A phenylalanine on a short helix is the landmark of this site on a DUF3168 domain-containing protein from Sphingomonadaceae. Beside it lies a largely hydrophobic sheet, edged by polar loops. Our binder is a nanobody.

Target: MIAQAPIVARLLAAGFNHAEGVLEFAGLSEAPRVSPALFVVPERESAGANTLGAGAVDQKITEIFNVVVVVRTERRPGAVNEALGEAIGAVETALAGWMHPDASSHCQIAGGRLLSTDGQRVAWAMSFSVSRHFRKVSQ

Starting nanobody: EVQLVESGGGLVQPGGSLRLSCAASGGTISTSFVGWFRQAPGKEREFVAAIHAGLSSTAYADSVKGRFTISADNSKNTAYLQMNSLKPEDTAVYYCAKRNFIGPPDWGQGTLVTVSS

Predicted structure:
Amino acid sequence: MIAQAPIVARLLAAGFNHAEGVLEFAGLSEAPRVSPALFVVPERESAGANTLGAGAVDQKITEIFNVVVVVRTERRPGAVNEALGEAIGAVETALAGWMHPDASSHCQIAGGRLLSTDGQRVAWAMSFSVSRHFRKVSQ
Amino acid sequence: EVQLVESGGGLVQPGGSLRLSCAASGGTISTSFVGWFRQAPGKEREFVAAIHAGLSSTAYADSVKGRFTISADNSKNTAYLQMNSLKPEDTAVYYCAKRNFIGPPDWGQGTLVTVSS
Repeated sequence: MIAQAPIVARLLAAGFNHAEGVLEFAGLSEAPRVSPALFVVPERESAGANTLGAGAVDQKITEIFNVVVVVRTERRPGAVNEALGEAIGAVETALAGWMHPDASSHCQIAGGRLLSTDGQRVAWAMSFSVSRHFRKVSQ
Repeated sequence: EVQLVESGGGLVQPGGSLRLSCAASGGTISTSFVGWFRQAPGKEREFVAAIHAGLSSTAYADSVKGRFTISADNSKNTAYLQMNSLKPEDTAVYYCAKRNFIGPPDWGQGTLVTVSS
């Protein structure tokens, strides 16, 4: 699994005031006060076929991770949707096409979905994929 | 109103196993992180493990990796913590918590685990 810290650092460098990994989330007792707030959550890996023989291995590993975008407002629901759209766009700009230090491919948008809302706050998951190679010579 | 009820605590010898359950009502666990924290006497509460079924994500404290396994059964709205190879330092009150990113966490009342010979 690729490291979360470079993803967090990239998001902070892009101007977000709050970004953290899943372990920091588990240590928090209160909801974040900053909006937007970002959480980097790993999802899964999948391996492609080995392209080598004779006990040697070269497999492409596709990794999916999520950036959970939490926005809030005290005002009308349209304001929450507009703030969400702006945050999504900024995350896309920061990560799409970016090369993670552990990856062999640029980061790609893989999807998005609503996680939760109470009308004034929304949590939206943005999915991204990267690839890396696992390589081992025979033995 | 979300309610979390822990069960499965008890007295066990070192090297033994226990399975904790966290049954949720008034809210769905599949759209949240559901996790376990523990607090030993005289110590601060510490993170143990968490799962988010909707994001296919699990996390463990280093002190329990390889010994504890967290899981969820969405049809029963229940999370489980399988604790193997228990040590005296695992003695604590174990609390279930549920957090959906936008609201405050919900907490259970705790279940006592004692590891002693």

All structures and binding effects here come from prediction, with none measured in a laboratory. Numbering is sequential along each chain, without an antibody scheme. Swaps are always in the binder, and each mutant is compared with the template, the best design so far.

## Mutant 1: G54Y+I102F

In CDR2, Gly54 hydrogen-bonds through its backbone to target Arg113. In CDR3, Ile102 rests against target residues 116–118 and 121–123, with a backbone bond to Arg121.

The result is a predicted gain, and both swaps enter the template. The old contacts survive, while Tyr54 adds target Leu115 and Phe102 reaches target Val70. Larger rings plausibly bury more hydrophobic surface, though either could be responsible.

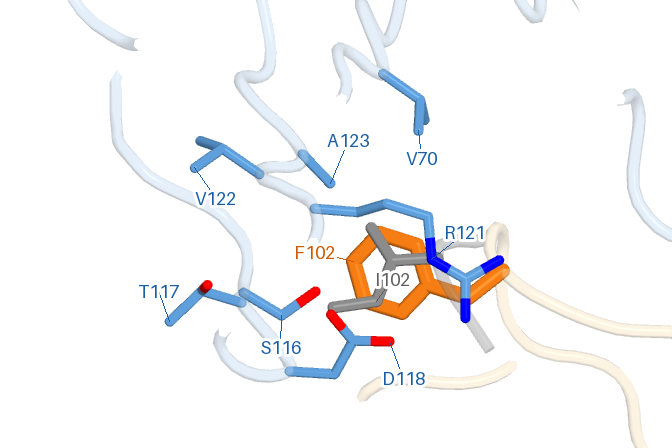
I102F, with the old side chain gray, the new one orange, and target residues including Val70, Arg121 and Ala123 blue. Only one of the repeated predictions is pictured each time, with dashes for its possible hydrogen bonds; the discussion ignores those that don't recur across predictions.

## Mutant 2: S57Y+R99K

Ser57 in CDR2 hydrogen-bonds to the backbone of target Pro42. Arg99 in CDR3 lies against target Phe25 and Leu28, bonding to their backbones.

A predicted gain follows, and both are kept. Tyr57 covers target Val41 and Pro42 and bonds to the Leu23 backbone. Lys99 retains the packing but bonds to the backbone of target Ser29. The tyrosine's added coverage may be what helps.

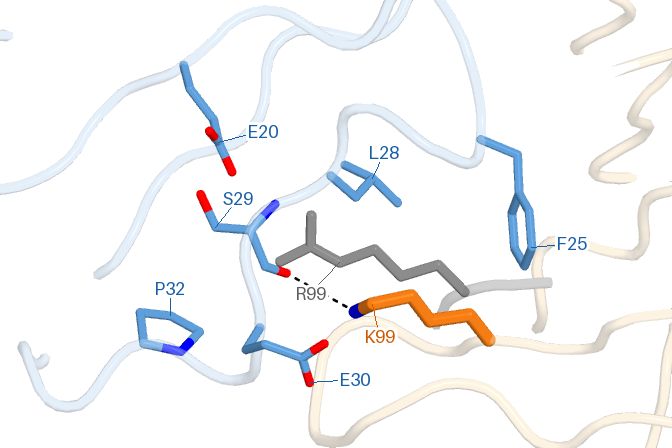
R99K beside target Phe25, Leu28, Ser29 and Glu30.

## Mutant 3: Y54A+N100T

Tyr54 now touches target Arg113 and Leu115 and hydrogen-bonds to Arg113 and the Leu114 backbone. Asn100 in CDR3 has no stable partner.

Despite the lost ring, this is a predicted gain and becomes the template. Ala54 keeps only the backbone bond to target Arg113, Thr100 stays out of contact, and binder Leu55 regains target Leu115. The ring seems dispensable, and removing it may let the loop settle.

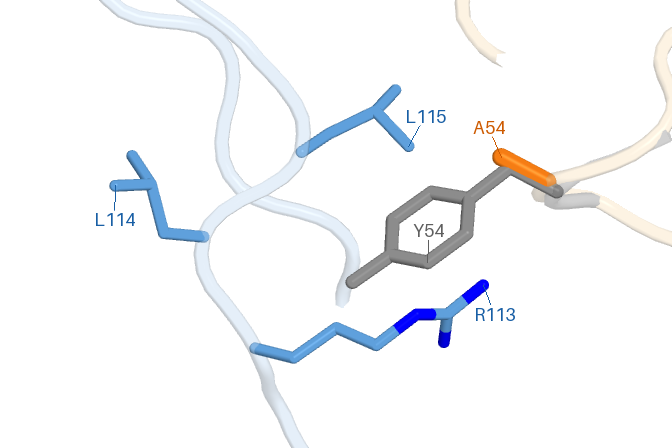
Y54A near target Arg113, Leu114 and Leu115.

## Mutant 4: S30R+A53S+S56R

Ser56 in CDR2 rests on target Glu43. Neither Ser30 in CDR1 nor Ala53 in CDR2 makes lasting contact.

All three carry forward with a predicted gain. Arg56 forms a salt bridge with target Glu43, although the like-charged Arg44 is close. Arg30 and Ser53 remain off the target, while binder Thr31 picks up target Ser116. Charge pairing could contribute, but it is not tested alone.

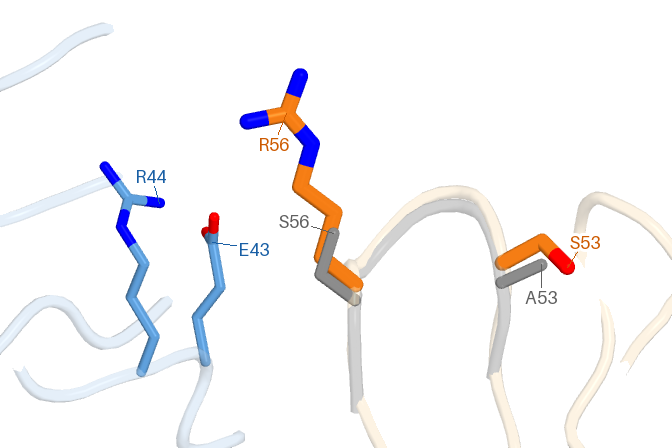
S56R and A53S, with target Glu43 and Arg44.

## Mutant 5: F33Y+K99V

Phe33 in CDR1 contacts target Val22, Phe25 and Leu28. Lys99 shares the latter two and bonds to the Ser29 backbone.

The predicted loss is large, and the template stands. No reliable binding arrangement emerges, so there are no new contacts to read. Tyrosine may push a hydroxyl into a nonpolar patch, and valine lacks lysine's reach and side-chain hydrogen bonding.

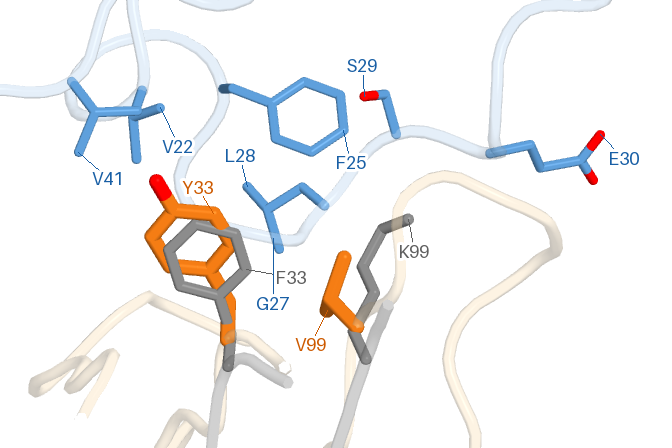
F33Y and K99V around target Val22, Phe25, Leu28 and Ser29.

## Mutant 6: F33L+A97G+P105G

Phe33 spans target Val22, Phe25 and Leu28. In CDR3, Ala97 touches target Phe25 and Pro105 grazes it.

This mutant is set aside with a predicted loss. Leu33 meets target Phe25 and Ala26 but gives up Val22 and Leu28, which the glycines only brush. Smaller side chains probably enclose the helix less well, and glycines may loosen CDR3.

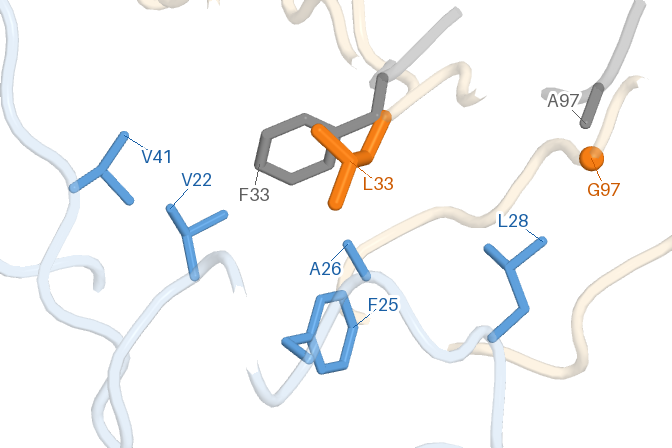
F33L and A97G near target Val22, Phe25, Ala26 and Leu28.

## Mutant 7: Y57V+P104A

Tyr57 lies over target Val41 and Pro42, while Pro104 in CDR3 just reaches target Glu30.

A large predicted loss leaves the template unchanged. Val57 keeps the same partners and Ala104 has none. Elsewhere, framework Phe37 and Phe47 lose target Phe25 and Glu24, respectively. The local contacts hardly explain so large a drop; reduced bulk or a more flexible CDR3 might.

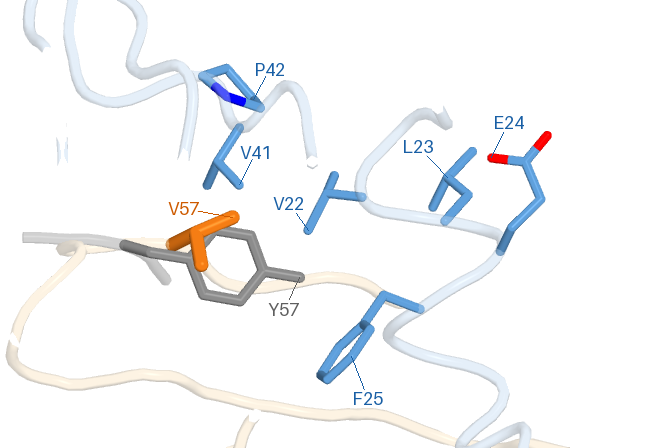
Y57V with target Val41, Pro42 and residues 22–25.

## Mutant 8: F33N+F101A

Phe33 sits against the target's Phe25 patch. Phe101 in CDR3 covers target Phe39, Val68, Val70 and Leu115 on the sheet.

Here the predicted loss is severe, and neither swap stays. Asn33 touches target Ala26 and bonds to its backbone, while Ala101 contacts only target Phe25. One new hydrogen bond seemingly cannot repay the hydrophobic burial of two rings.

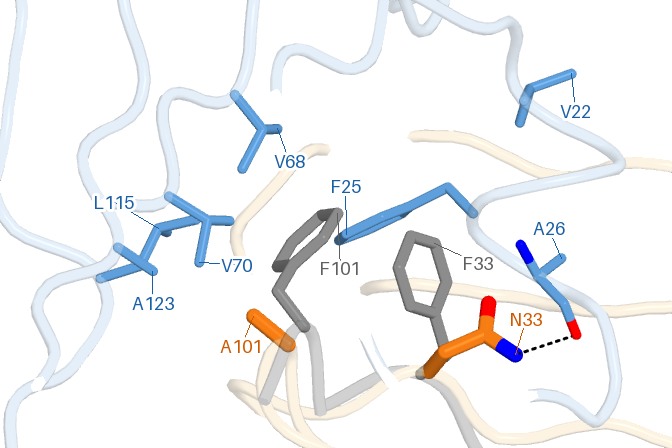
F101A and F33N, with target Phe25, Ala26, Val68, Val70 and Leu115.

## Mutant 9: L55Q+K99F

Leu55 in CDR2 nestles among target Val41, Asn66, Val68 and Leu115. Lys99 runs along target Phe25 and Leu28 to Ser29.

The pair brings a large predicted loss and is dropped. The complex cannot be placed with confidence. Glutamine would put a polar amide on mostly nonpolar surface, and phenylalanine cannot make lysine's side-chain hydrogen bond; both may matter.

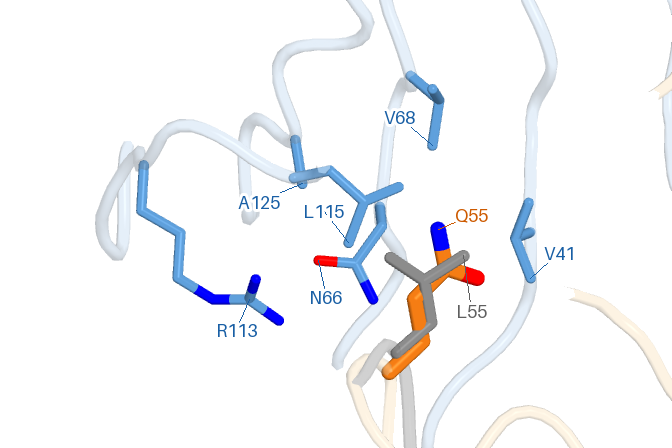
L55Q laid onto the earlier design's pose, among target Val41, Asn66, Val68 and Leu115.

## Mutant 10: A59Y+A97V+K99F

Ala59 in CDR2 has no regular contact. Ala97 and Lys99 both touch target Phe25, with the lysine also engaging Leu28 and Ser29.

The template holds, as this is a predicted loss. Tyr59 gains target Leu23 and Glu24, and Val97 keeps Phe25, but Phe99 retains only Leu28. A placed complex is thus possible with Phe99, suggesting that Gln55 contributes to the previous mutant's steeper fall.

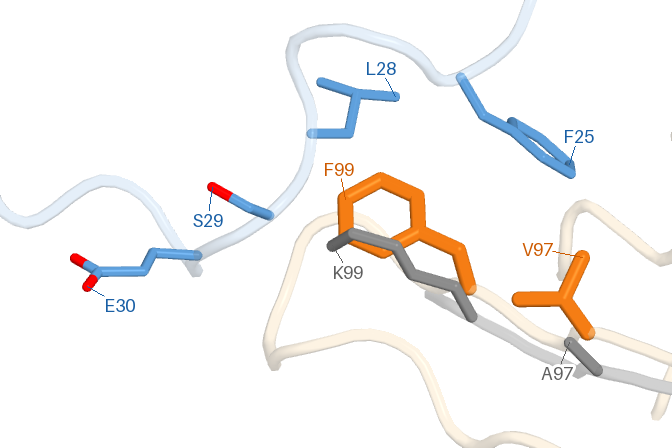
K99F and A97V beside target Phe25, Leu28 and Ser29.

## Mutant 11: L55P+Y57S

Leu55 contacts target Val41, Asn66, Val68 and Leu115, and Tyr57 covers target Val41 and Pro42.

A heavy predicted loss rules out this pair. Pro55 keeps leucine's partners, and Ser57 bonds to the target's Pro42 backbone. However, binder Ala54 loses its bond to target Arg113, and binder His52 leaves target Leu115. Proline's constrained backbone may distort CDR2.

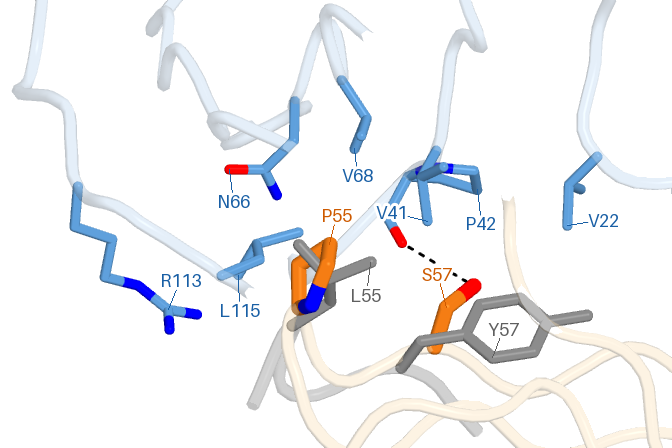
L55P and Y57S near target Val41, Pro42, Arg113 and Leu115.

## Mutant 12: F33W+Y57S

Phe33 rests on target Val22, Phe25 and Leu28, and Tyr57 on target Val41 and Pro42.

The outcome is a predicted loss, so neither is adopted. Trp33 trades target Leu28 for Val41, and Ser57 again exchanges ring packing for a bond to the Pro42 backbone. The drop is milder than in mutant 11, which also has Ser57, hinting that Pro55 adds a cost there.

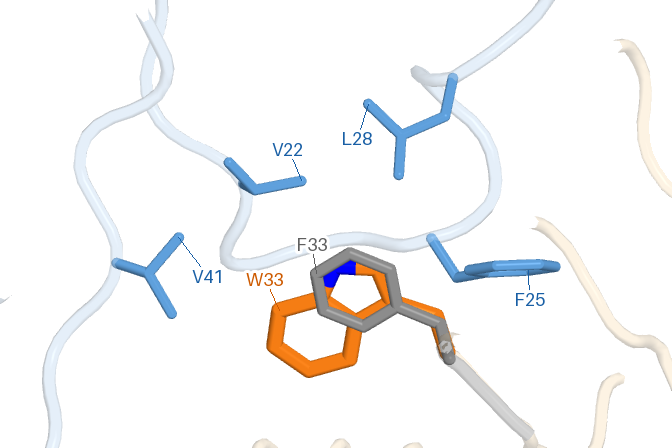
F33W among target Val22, Phe25, Leu28 and Val41.

## Mutant 13: R56S+T100D

Arg56 pairs with target Glu43 near Arg44, whereas Thr100 has no settled contact.

Predicted binding is essentially unchanged, and the template stays. Ser56 still touches target Glu43, without a salt bridge, and Asp100 finds no partner. The bridge appears to be worth little, perhaps because repulsion from target Arg44 offsets it.

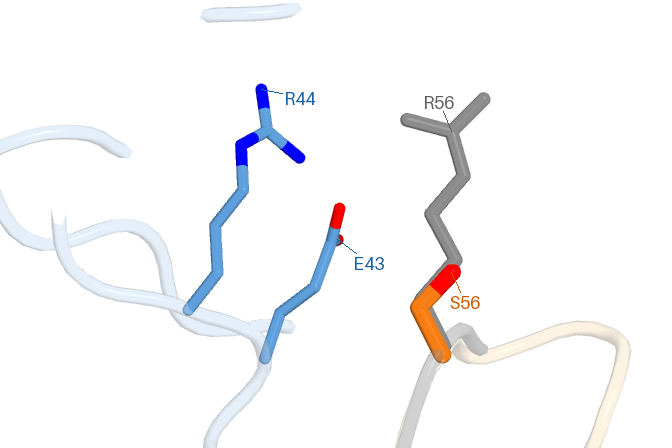
R56S facing target Glu43 and Arg44.

## Mutant 14: A50G+K99R

Ala50 in CDR2 touches target Phe25. Lys99 contacts target Phe25 and Leu28 and bonds to the Ser29 backbone.

The prediction is about level, so the template is retained. Gly50 only skims target Phe25, while Arg99 keeps the packing and bonds to the backbones of Phe25, Leu28 and Ser29. Either long, basic side chain seems suitable, which points to Tyr57 as the likelier source of mutant 2's predicted gain.

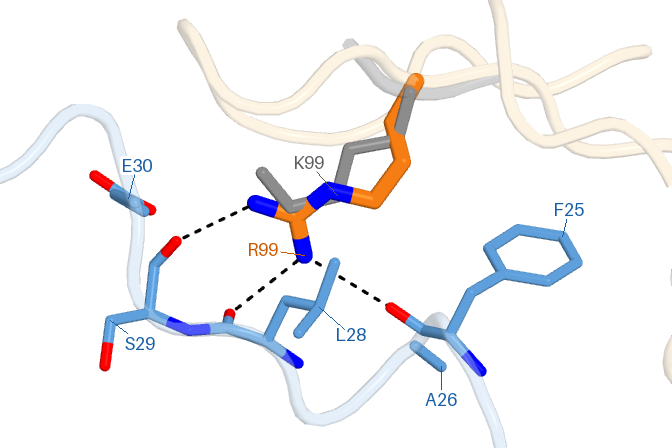
K99R along target Phe25, Leu28 and Ser29.

## Mutant 15: T31L+F102K

Thr31 in CDR1 touches target Ser116. Phe102 lies against target Val70 and residues 116–118 and 121–123, with its backbone bond to Arg121.

These swaps give a large predicted loss and are discarded. No trustworthy pose is found. Lysine would bring a charge onto a partly hydrophobic patch near target Arg121, a plausible penalty, though Leu31 may share the blame.

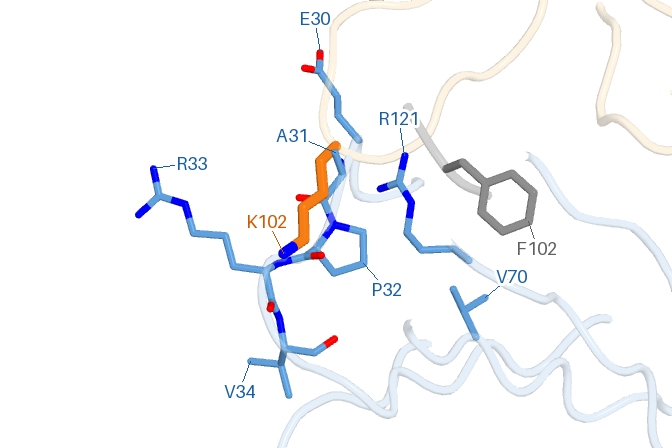
F102K laid onto the earlier design's pose, with target Val70, Arg121 and residues 30–34.

## What the target wants

The best design is mutant 4, a large predicted gain over the start, with a confidently modelled interface. It carries S30R+A53S+G54A+S56R+S57Y+R99K+N100T+I102F.

Final nanobody: EVQLVESGGGLVQPGGSLRLSCAASGGTIRTSFVGWFRQAPGKEREFVAAIHSALRYTAYADSVKGRFTISADNSKNTAYLQMNSLKPEDTAVYYCAKKTFFGPPDWGQGTLVTVSS

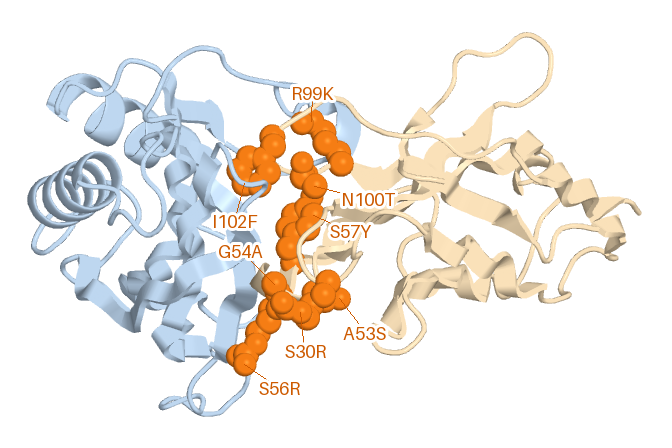
The final complex, with the target pale blue, the binder pale orange, and side chains that differ from the start as orange spheres.

Because every mutant combines swaps, single-position preferences are inferences. Around target Phe25, the predictions favor enclosure by binder Phe33, Phe37, Ala50 and Ala97, with lysine or arginine at 99 to pack alongside and bond to the target's backbone.

On the sheet, they favor binder Leu55 and Phe101 over target Val68 and Leu115, Tyr57 over target Val41 and Pro42, and a hydrophobic residue at 102, probably best as phenylalanine. Backbone bonds from binder positions 54 and 102 to target Arg113 and Arg121 complete the fit. Alanine suffices at 54, position 100 appears tolerant, and the salt bridge from 56 seems optional.

The predictions discourage replacing Phe33, shrinking Tyr57 or Phe101, putting glutamine or proline at 55, making 99 purely hydrophobic, and placing lysine at 102.